Researcher: A glutamate on a strand of our target, a nuclear transport factor 2 family protein from Rhodospirillales, sits among the loops and helices of the binding site. We start from a nanobody, and both chains are numbered sequentially, without an antibody scheme.

Target: MQNQAADVAGVQACIRAYLDGLYKGDTDLLFKTAFHPDARMNAADVGGERIHWTMAEFEKVILERGSPEAAGYPRKERIVSIDFAGPDTANVKVEVLVGLRDFTDLLACIRIDGGWKIIAKTYCLTREFATKEDVLAAVA

Starting nanobody: EVQLVESGGGLVQAGGSLGLSCSASGLTSSIVAMGWYRQAPGKQREFVARITRSGVTKYADTVKGRFTISRDNAKNTVYLQMNSLKPEDTAVYYCSSEVGFGHEYWGQGTLVTVSS

Folding the sequences together gives this model.
């Protein structure tokens, strides 16, 4: 709301690449377009596990786990808010379904050389479904 | 890859109890859920119970209130406590594990026979 349409559009494009990359398991979208290579992701607790990953570690996870799309999981996400600190700095809150799990992400974004990149992802598991059937029912 | 080994099957009288366990080995960090299915002779395999890594459970209606699934994530082991057993619970019980998105691994099965 506080920023010009071009700044909002740039952040939205970055977040779209991130969301598409997650759903498709697309490492180019995730690690060449959406994330800065020096980005970190952190969660205090996801299913009993503390998350503290580099992009290389996250890429390995993406490659090993496959794609929600290929496995027939539905897609559900929304950008909750974009909070600009200045012309090159934003914090984005996203809700995203990945497989059996709903997450809420806080994505710190910077604009450098040719566009916006995510430099930090801090997130939490907000809901987990026991089966794909339960996910499909909830999204329908 | 993930390998699953079941134990605990056997013969039990109707009304009795039996506990099953299933240990996973291999790339266990990628396991998102473990559970149990069963197959009686001449029947399709049916869902029994499932537990996610974070502890979310689901049960088939036919076993709710009698069966309890639990997990030990440190040992990558899932347990099925079966109480108030009935002859219709007789089946081969298969451990299952979901790894990543939609890839299911199966154990070899353990026979449970409930005599009346």
């Amino acid at each position: 709301m506080q920023n010009q349409a071009a700044d909002v559009a740039g952040v939205q494009a970055c977040i779209r690449a991130y969301l598409d990359g997650l759903y498709k398991g697309d490492t180019d979208l995730l690690f060449k377009t959406a994330f800065h290579p020096d980005a970190r992701m952190n969660a205090a607790d996801v299913g009993g596990e503390r998350i503290h990953w580099t992009m290389a570690e996250f890429e390995k996870v993406i490659l090993e786990r496959g794609s929600p799309e290929a496995a027939g999981y539905p897609r559900k996400e929304r950008i909750v808010s974009i909070d600009f600190a200045g012309p090159d700095t934003a914090n984005v809150k996203v809700e995203v379904l990945v497989g059996l799990r709903d997450f809420t992400d806080l994505l710190a974004c910077i604009r450098i050389d040719g566009g916006w990149k995510i430099i930090a992802k801090t997130y939490c598991l907000t809901r987990e479904f026991a089966t794909k059937e339960d996910v499909l029912a909830a999204v329908a | 890859e993930v390998q699953l080994v079941e134990s605990g099957g056997g013969l039990v009288q109707a009304g009795g109890s039996l506990g099953l366990s299933c240990s996973a080995s291999g790339l266990t960090s990628s396991i998102v859920a473990m559970g149990w299915y069963r197959q009686a002779p001449g029947k399709q395999r049916e869902f029994v119970a499932r537990i996610t890594r974070s502890g979310v459970t689901k049960y088939a209606d036919t076993v709710k209130g009698r069966f309890t699934i639990s997990r030990d994530n440190a040992k990558n082991t899932v347990y099925l406590q079966m109480n108030s057993l009935k002859p219709e619970d007789t089946a081969v019980y298969y451990c299952s594990s979901e790894v990543g998105f939609g890839h299911e691994y199966w154990g070899q099965g353990t026979l449970v026979t409930v005599s009346s």

How do they meet?

Modeller: The structures and the effects on binding all come from computation, not experiment. That glutamate is E128, and it takes hydrogen bonds from T52 and S54 in the binder's CDR2. Nearby, binder R50 bonds to the backbone of target A130, and binder K58 forms a salt bridge with target D134. In CDR3, E98 bonds to target Y73, while F101 lies across the target's R65 to P68 stretch, Y73, V98 and G99.

Researcher: What does T52→I do?

Modeller: It is predicted to weaken binding. Threonine bonds to target E128 and rests against A130, whereas the isoleucine variant has no reliable pose. Losing the hydroxyl beside a carboxylate is a plausible cause.

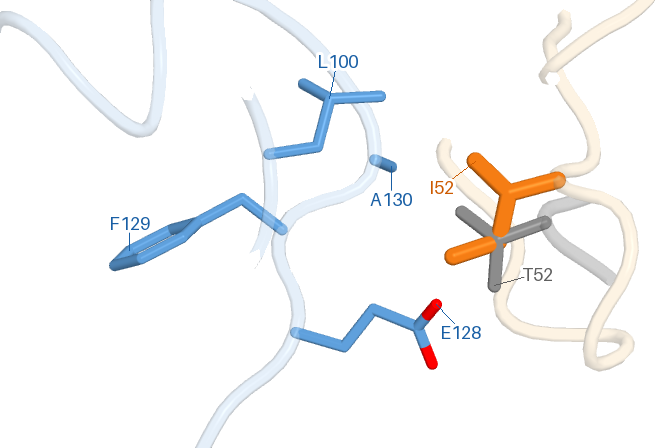
T52→I near target E128 and A130, with the old side chain gray, the new one orange and target residues blue. In every panel, a dashed line is a polar contact in that particular model; a bond that most other predictions lack is treated as absent in the text.

Researcher: And K58→Y?

Modeller: The modelled interaction gets much weaker, and the binder cannot be placed with confidence. Tyrosine has no positive charge to pair with target D134, which suggests the salt bridge matters.

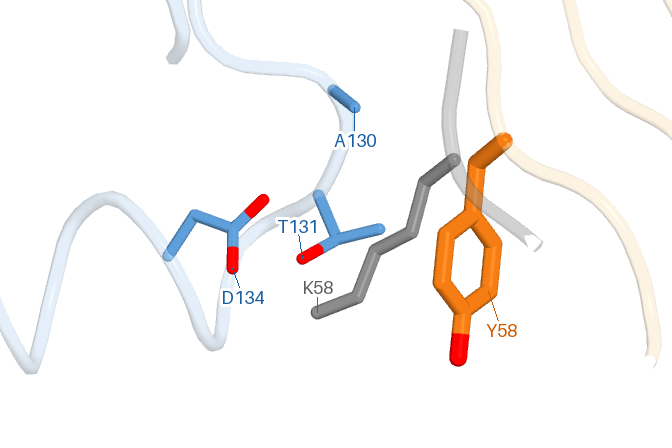
K58→Y beside target A130, T131 and D134.

Researcher: What about G100→Y + F101→I, in CDR3?

Modeller: That pair is predicted to strengthen binding greatly, and becomes the working design. Glycine only grazes target R65, but tyrosine lies against E64 and R65 and hydrogen-bonds to E64. Isoleucine covers less than phenylalanine and loses a backbone bond, yet still meets target R65, S67, P68 and Y73. Elsewhere, binder V32, F47 and R53 gain contact with target R101, T131 and G47, respectively. The loop probably sits better, though neither mutation can be credited alone.

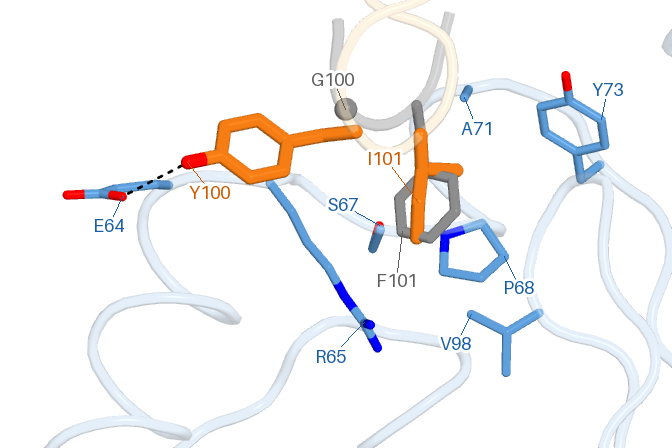
G100→Y + F101→I with target E64, R65, S67, P68 and Y73.

Researcher: How does V32→I + G102→L fare?

Modeller: Predicted binding falls sharply. In the working design, V32 of CDR1 touches target R101, and G102 of CDR3 skims A71 and Y73. Both replacements add bulk, so crowding is possible, but there is no dependable pose to show it.

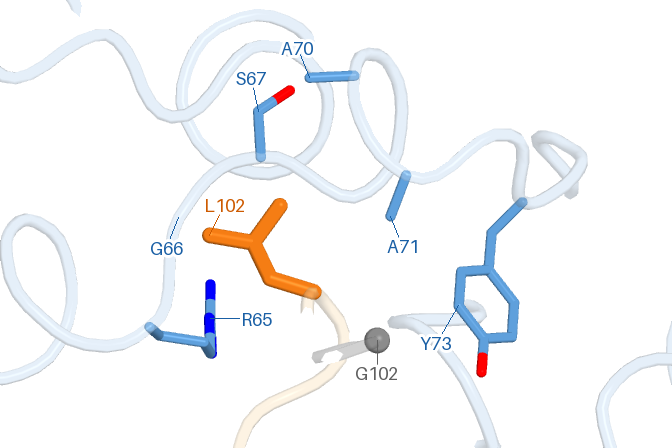
G102→L near target R65, A71 and Y73.

Researcher: And V32→W by itself?

Modeller: It makes the modelled interaction far weaker. Tryptophan reaches target R65 as well as R101, but hydrogen bonds from binder R50, Y100 and H103 disappear. The large ring seems to disturb the fit on either side.

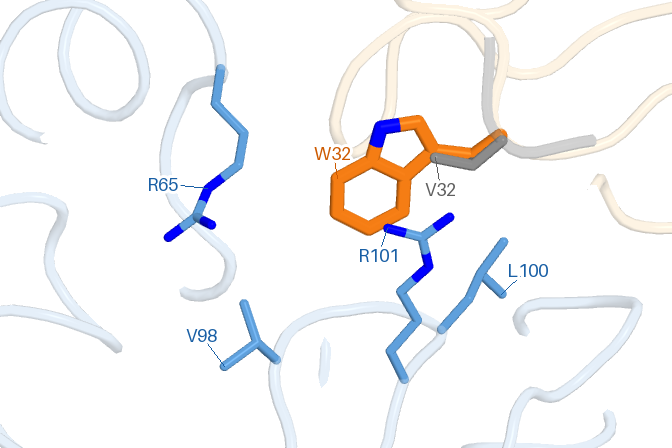
V32→W among target R65, V98, L100 and R101.

Researcher: What happens with H103→Q, in CDR3?

Modeller: The modelled interaction gets stronger, so this joins the working design. Histidine bonds to the backbone of target R65, while glutamine bonds to the backbone of both E64 and R65. Its flexible amide probably suits the exposed backbone of that helix better than a ring does.

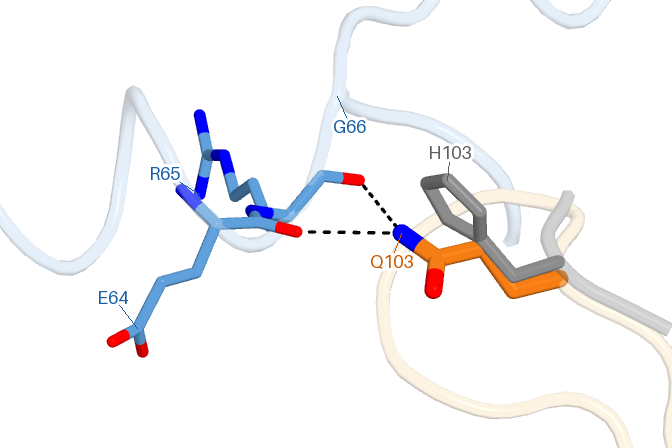
H103→Q beside target E64, R65 and G66.

Researcher: Take V32→Y + K58→N.

Modeller: Together they are predicted to weaken binding severely, leaving no trustworthy pose. Valine's fit against target L100 and R101 is traded for a large ring, and neutral asparagine cannot replace lysine's salt bridge to D134. Either could be responsible.

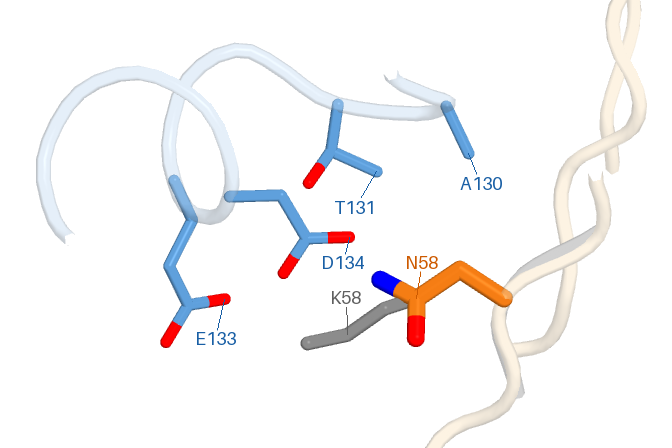
K58→N near target T131 and D134, with the variant laid onto the earlier design's pose.

Researcher: Back in CDR2, what of R50→S?

Modeller: Binding is predicted to be much weaker. Arginine's bond to the backbone of target A130 goes, and serine makes no lasting contact. The binder shifts: its S29 picks up target E49 and R101, while its F47 leaves T131 and its T52 leaves E128. Losing contact at position 50 may be what loosens this side.

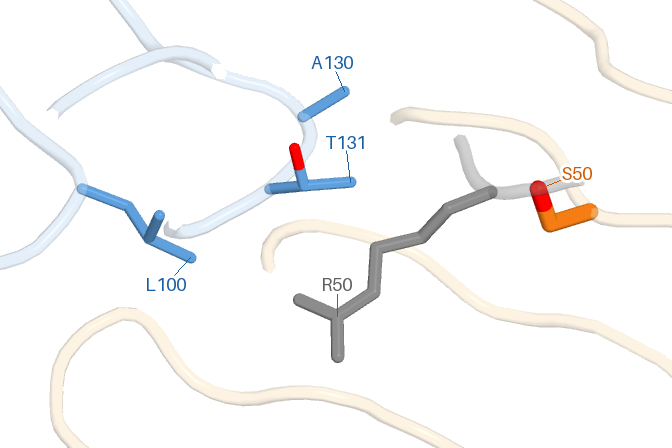
R50→S near target L100, A130 and T131.

Researcher: And V32→I + Y100→T?

Modeller: The modelled interaction weakens greatly. Isoleucine only brushes target L100 and R101, where valine sits snugly. Threonine bonds to the backbone of target R65 but gives up tyrosine's hold on E64, and binder Q103 loses its own bond to R65. Both sites look poorer, and their shares cannot be separated.

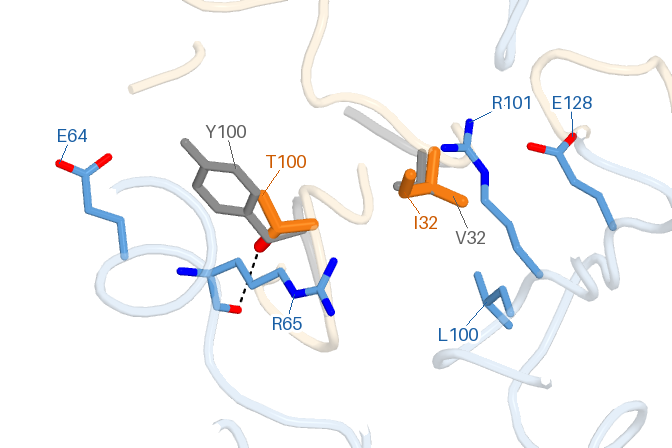
V32→I + Y100→T with target E64, R65, L100 and R101.

Researcher: What does Y100→K give?

Modeller: Weaker predicted binding. Lysine still lies along target E64 and R65, but it bonds to the backbone of E64 without forming a salt bridge. Binder I101 gains a backbone bond to R65, while Q103 loses its bond to E64. An aromatic ring may suit this surface better than a positive charge next to an arginine.

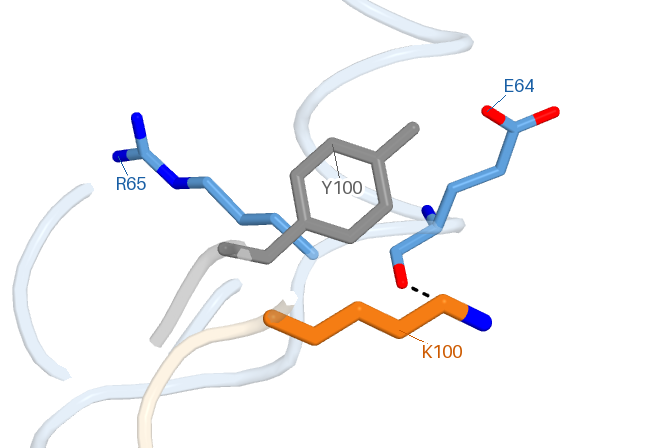
Y100→K against target E64 and R65.

Researcher: How about R53→Y, in CDR2?

Modeller: This is predicted to strengthen binding, and the working design takes it on. Arginine rests only on target G47. Tyrosine covers G47 and G48 and bonds to the G48 backbone, while its own backbone bonds to E128. Glycines leave the chain exposed, which probably gives a flat ring a good surface to lie on.

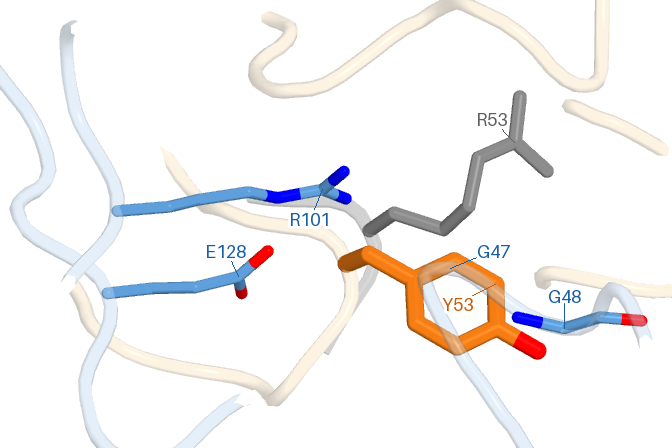
R53→Y with target G47, G48, R101 and E128.

Researcher: What does V32→W do in this background?

Modeller: Again the modelled interaction is far weaker. Tryptophan adds target V98 to valine's L100 and R101 contacts, and binder I101 gains a backbone bond to R65. These contacts do not explain the drop, though the ring may be a strained fit.

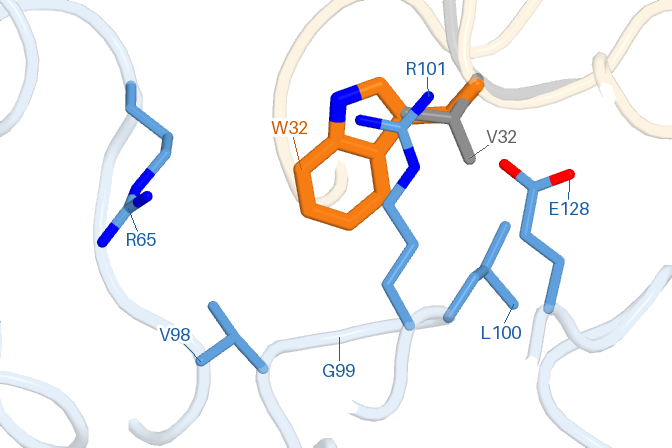
V32→W among target V98, G99, L100 and R101.

Researcher: And I101→L, which only moves a branch?

Modeller: It is predicted to weaken binding by a wide margin. Leucine touches the same target residues as isoleucine: R65, S67, P68, Y73 and V98. Binder V56 gains target A130, but binder F47 loses T131, E98 loses target L100, and Q103 loses its bond to E64. The branch position may influence how the whole nanobody sits.

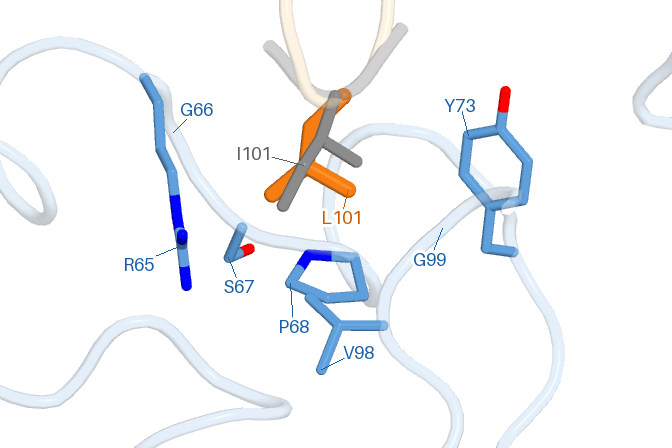
I101→L with target R65, S67, P68, Y73 and V98.

Researcher: What about S29→L + Q103→F?

Modeller: Predicted binding drops steeply, with no credible pose. S29, in CDR1, hardly reaches target E49, whereas Q103 bonds to the backbone of E64 and R65. A phenylalanine side chain cannot make those bonds, a likely cost, although the leucine could also contribute.

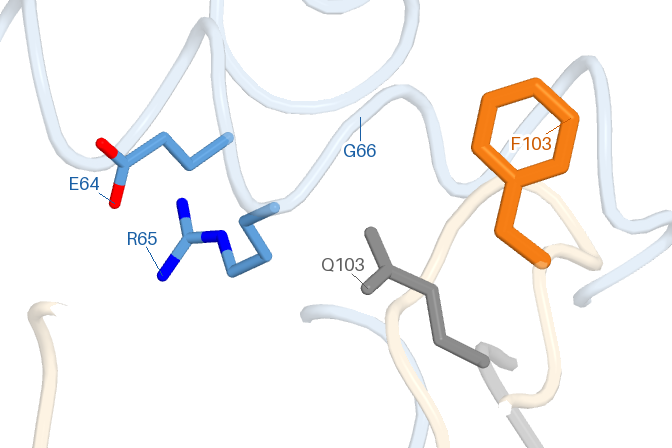
Q103→F beside target E64, R65 and G66.

Researcher: And S54→T + G102→S?

Modeller: The modelled interaction becomes much weaker. Threonine keeps serine's bonds to target E128 and adds some packing. The serine replacing glycine bonds to the backbone of target R65, while binder Q103 loses its bond there. They may compete, or the loop may need glycine's flexibility, but the pair leaves the cause open.

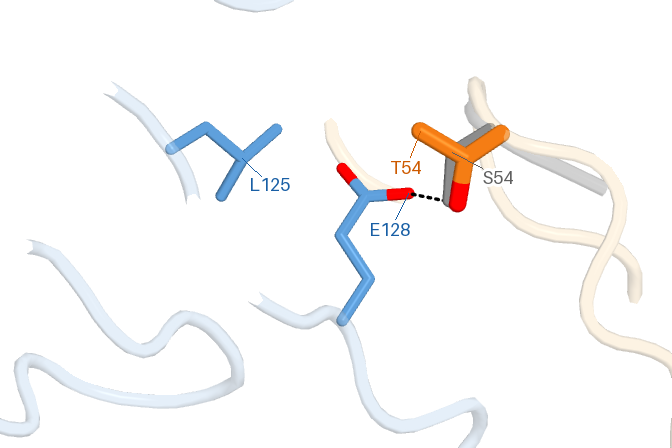
S54→T near target L125 and E128.

Researcher: What does R50→A + T52→S do?

Modeller: The pair is predicted to strengthen binding and enters the working design. Alanine rests on target A130 in place of arginine's backbone bond, and serine keeps the hydroxyl bond to E128. Binder E98 settles against target Y73, although Y53 loses its bond to G48 and V56 leaves E128. So arginine is dispensable here. Unlike the earlier serine at 50, alanine stays in touch with the target, but the change at 52 may be what allows that.

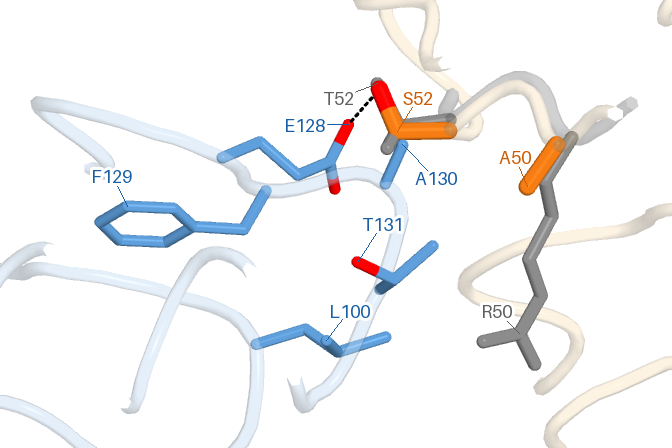
R50→A + T52→S with target E128, F129, A130 and T131.

Researcher: And Y53→R + I101→Y?

Modeller: That variant is predicted to weaken binding greatly. Arginine loses target G48 and brings its positive charge close to target R101. Tyrosine at binder position 101 reaches target G66, V98 and G99 but leaves Y73. Binder V32, E98 and Y100 also lose packing. Repulsion and excess bulk could both contribute.

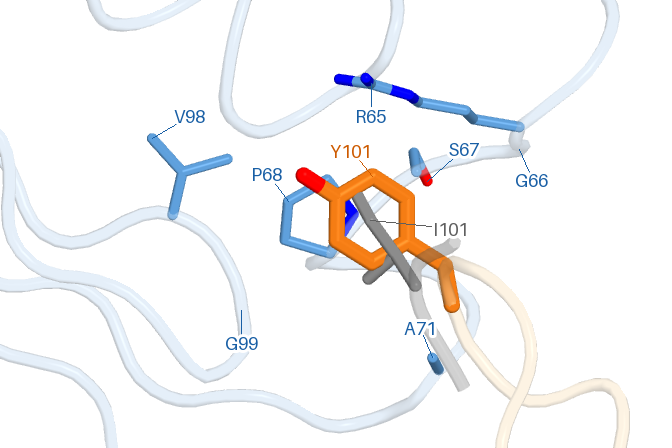
I101→Y with target R65, G66, S67, P68, V98 and G99.

Researcher: Which design comes out best overall?

Modeller: The one carrying R50→A + T52→S + R53→Y + G100→Y + F101→I + H103→Q. Its interface is modelled with confidence, and its predicted binding is far stronger than the starting nanobody's.

Final nanobody: EVQLVESGGGLVQAGGSLGLSCSASGLTSSIVAMGWYRQAPGKQREFVAAISYSGVTKYADTVKGRFTISRDNAKNTVYLQMNSLKPEDTAVYYCSSEVYIGQEYWGQGTLVTVSS

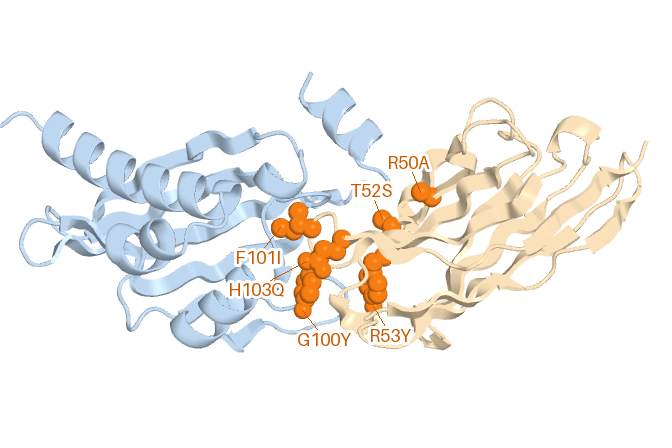
The final complex, with the target pale blue, the binder pale orange and side chains that differ from the start as orange spheres.

Researcher: So what does this target want from a binder?

Modeller: Around target E128, the predictions favor hydroxyls at binder positions 52 and 54. Alanine at 50, paired with serine at 52, suits target A130. Binder F47 rests on T131, and lysine at 58 supplies the charge for D134. Tyrosine at 53 is preferred to arginine over the target's glycine loop.

In CDR3, they favor tyrosine at 100 against target E64 and R65, isoleucine at 101 against P68 and Y73, and glutamine at 103 for the helix backbone, with binder E98 bonding to Y73. Valine at 32 fits beside target L100 and R101.

They disfavor tryptophan at 32, serine alone at 50, isoleucine at 52, tyrosine at 58, lysine at 100 and leucine at 101. Other enlargements at 32 and replacements of G102 also fare poorly, though they appear only in pairs. Extra local contact is not enough, and it is best avoided when it costs bonds elsewhere in the modelled interface.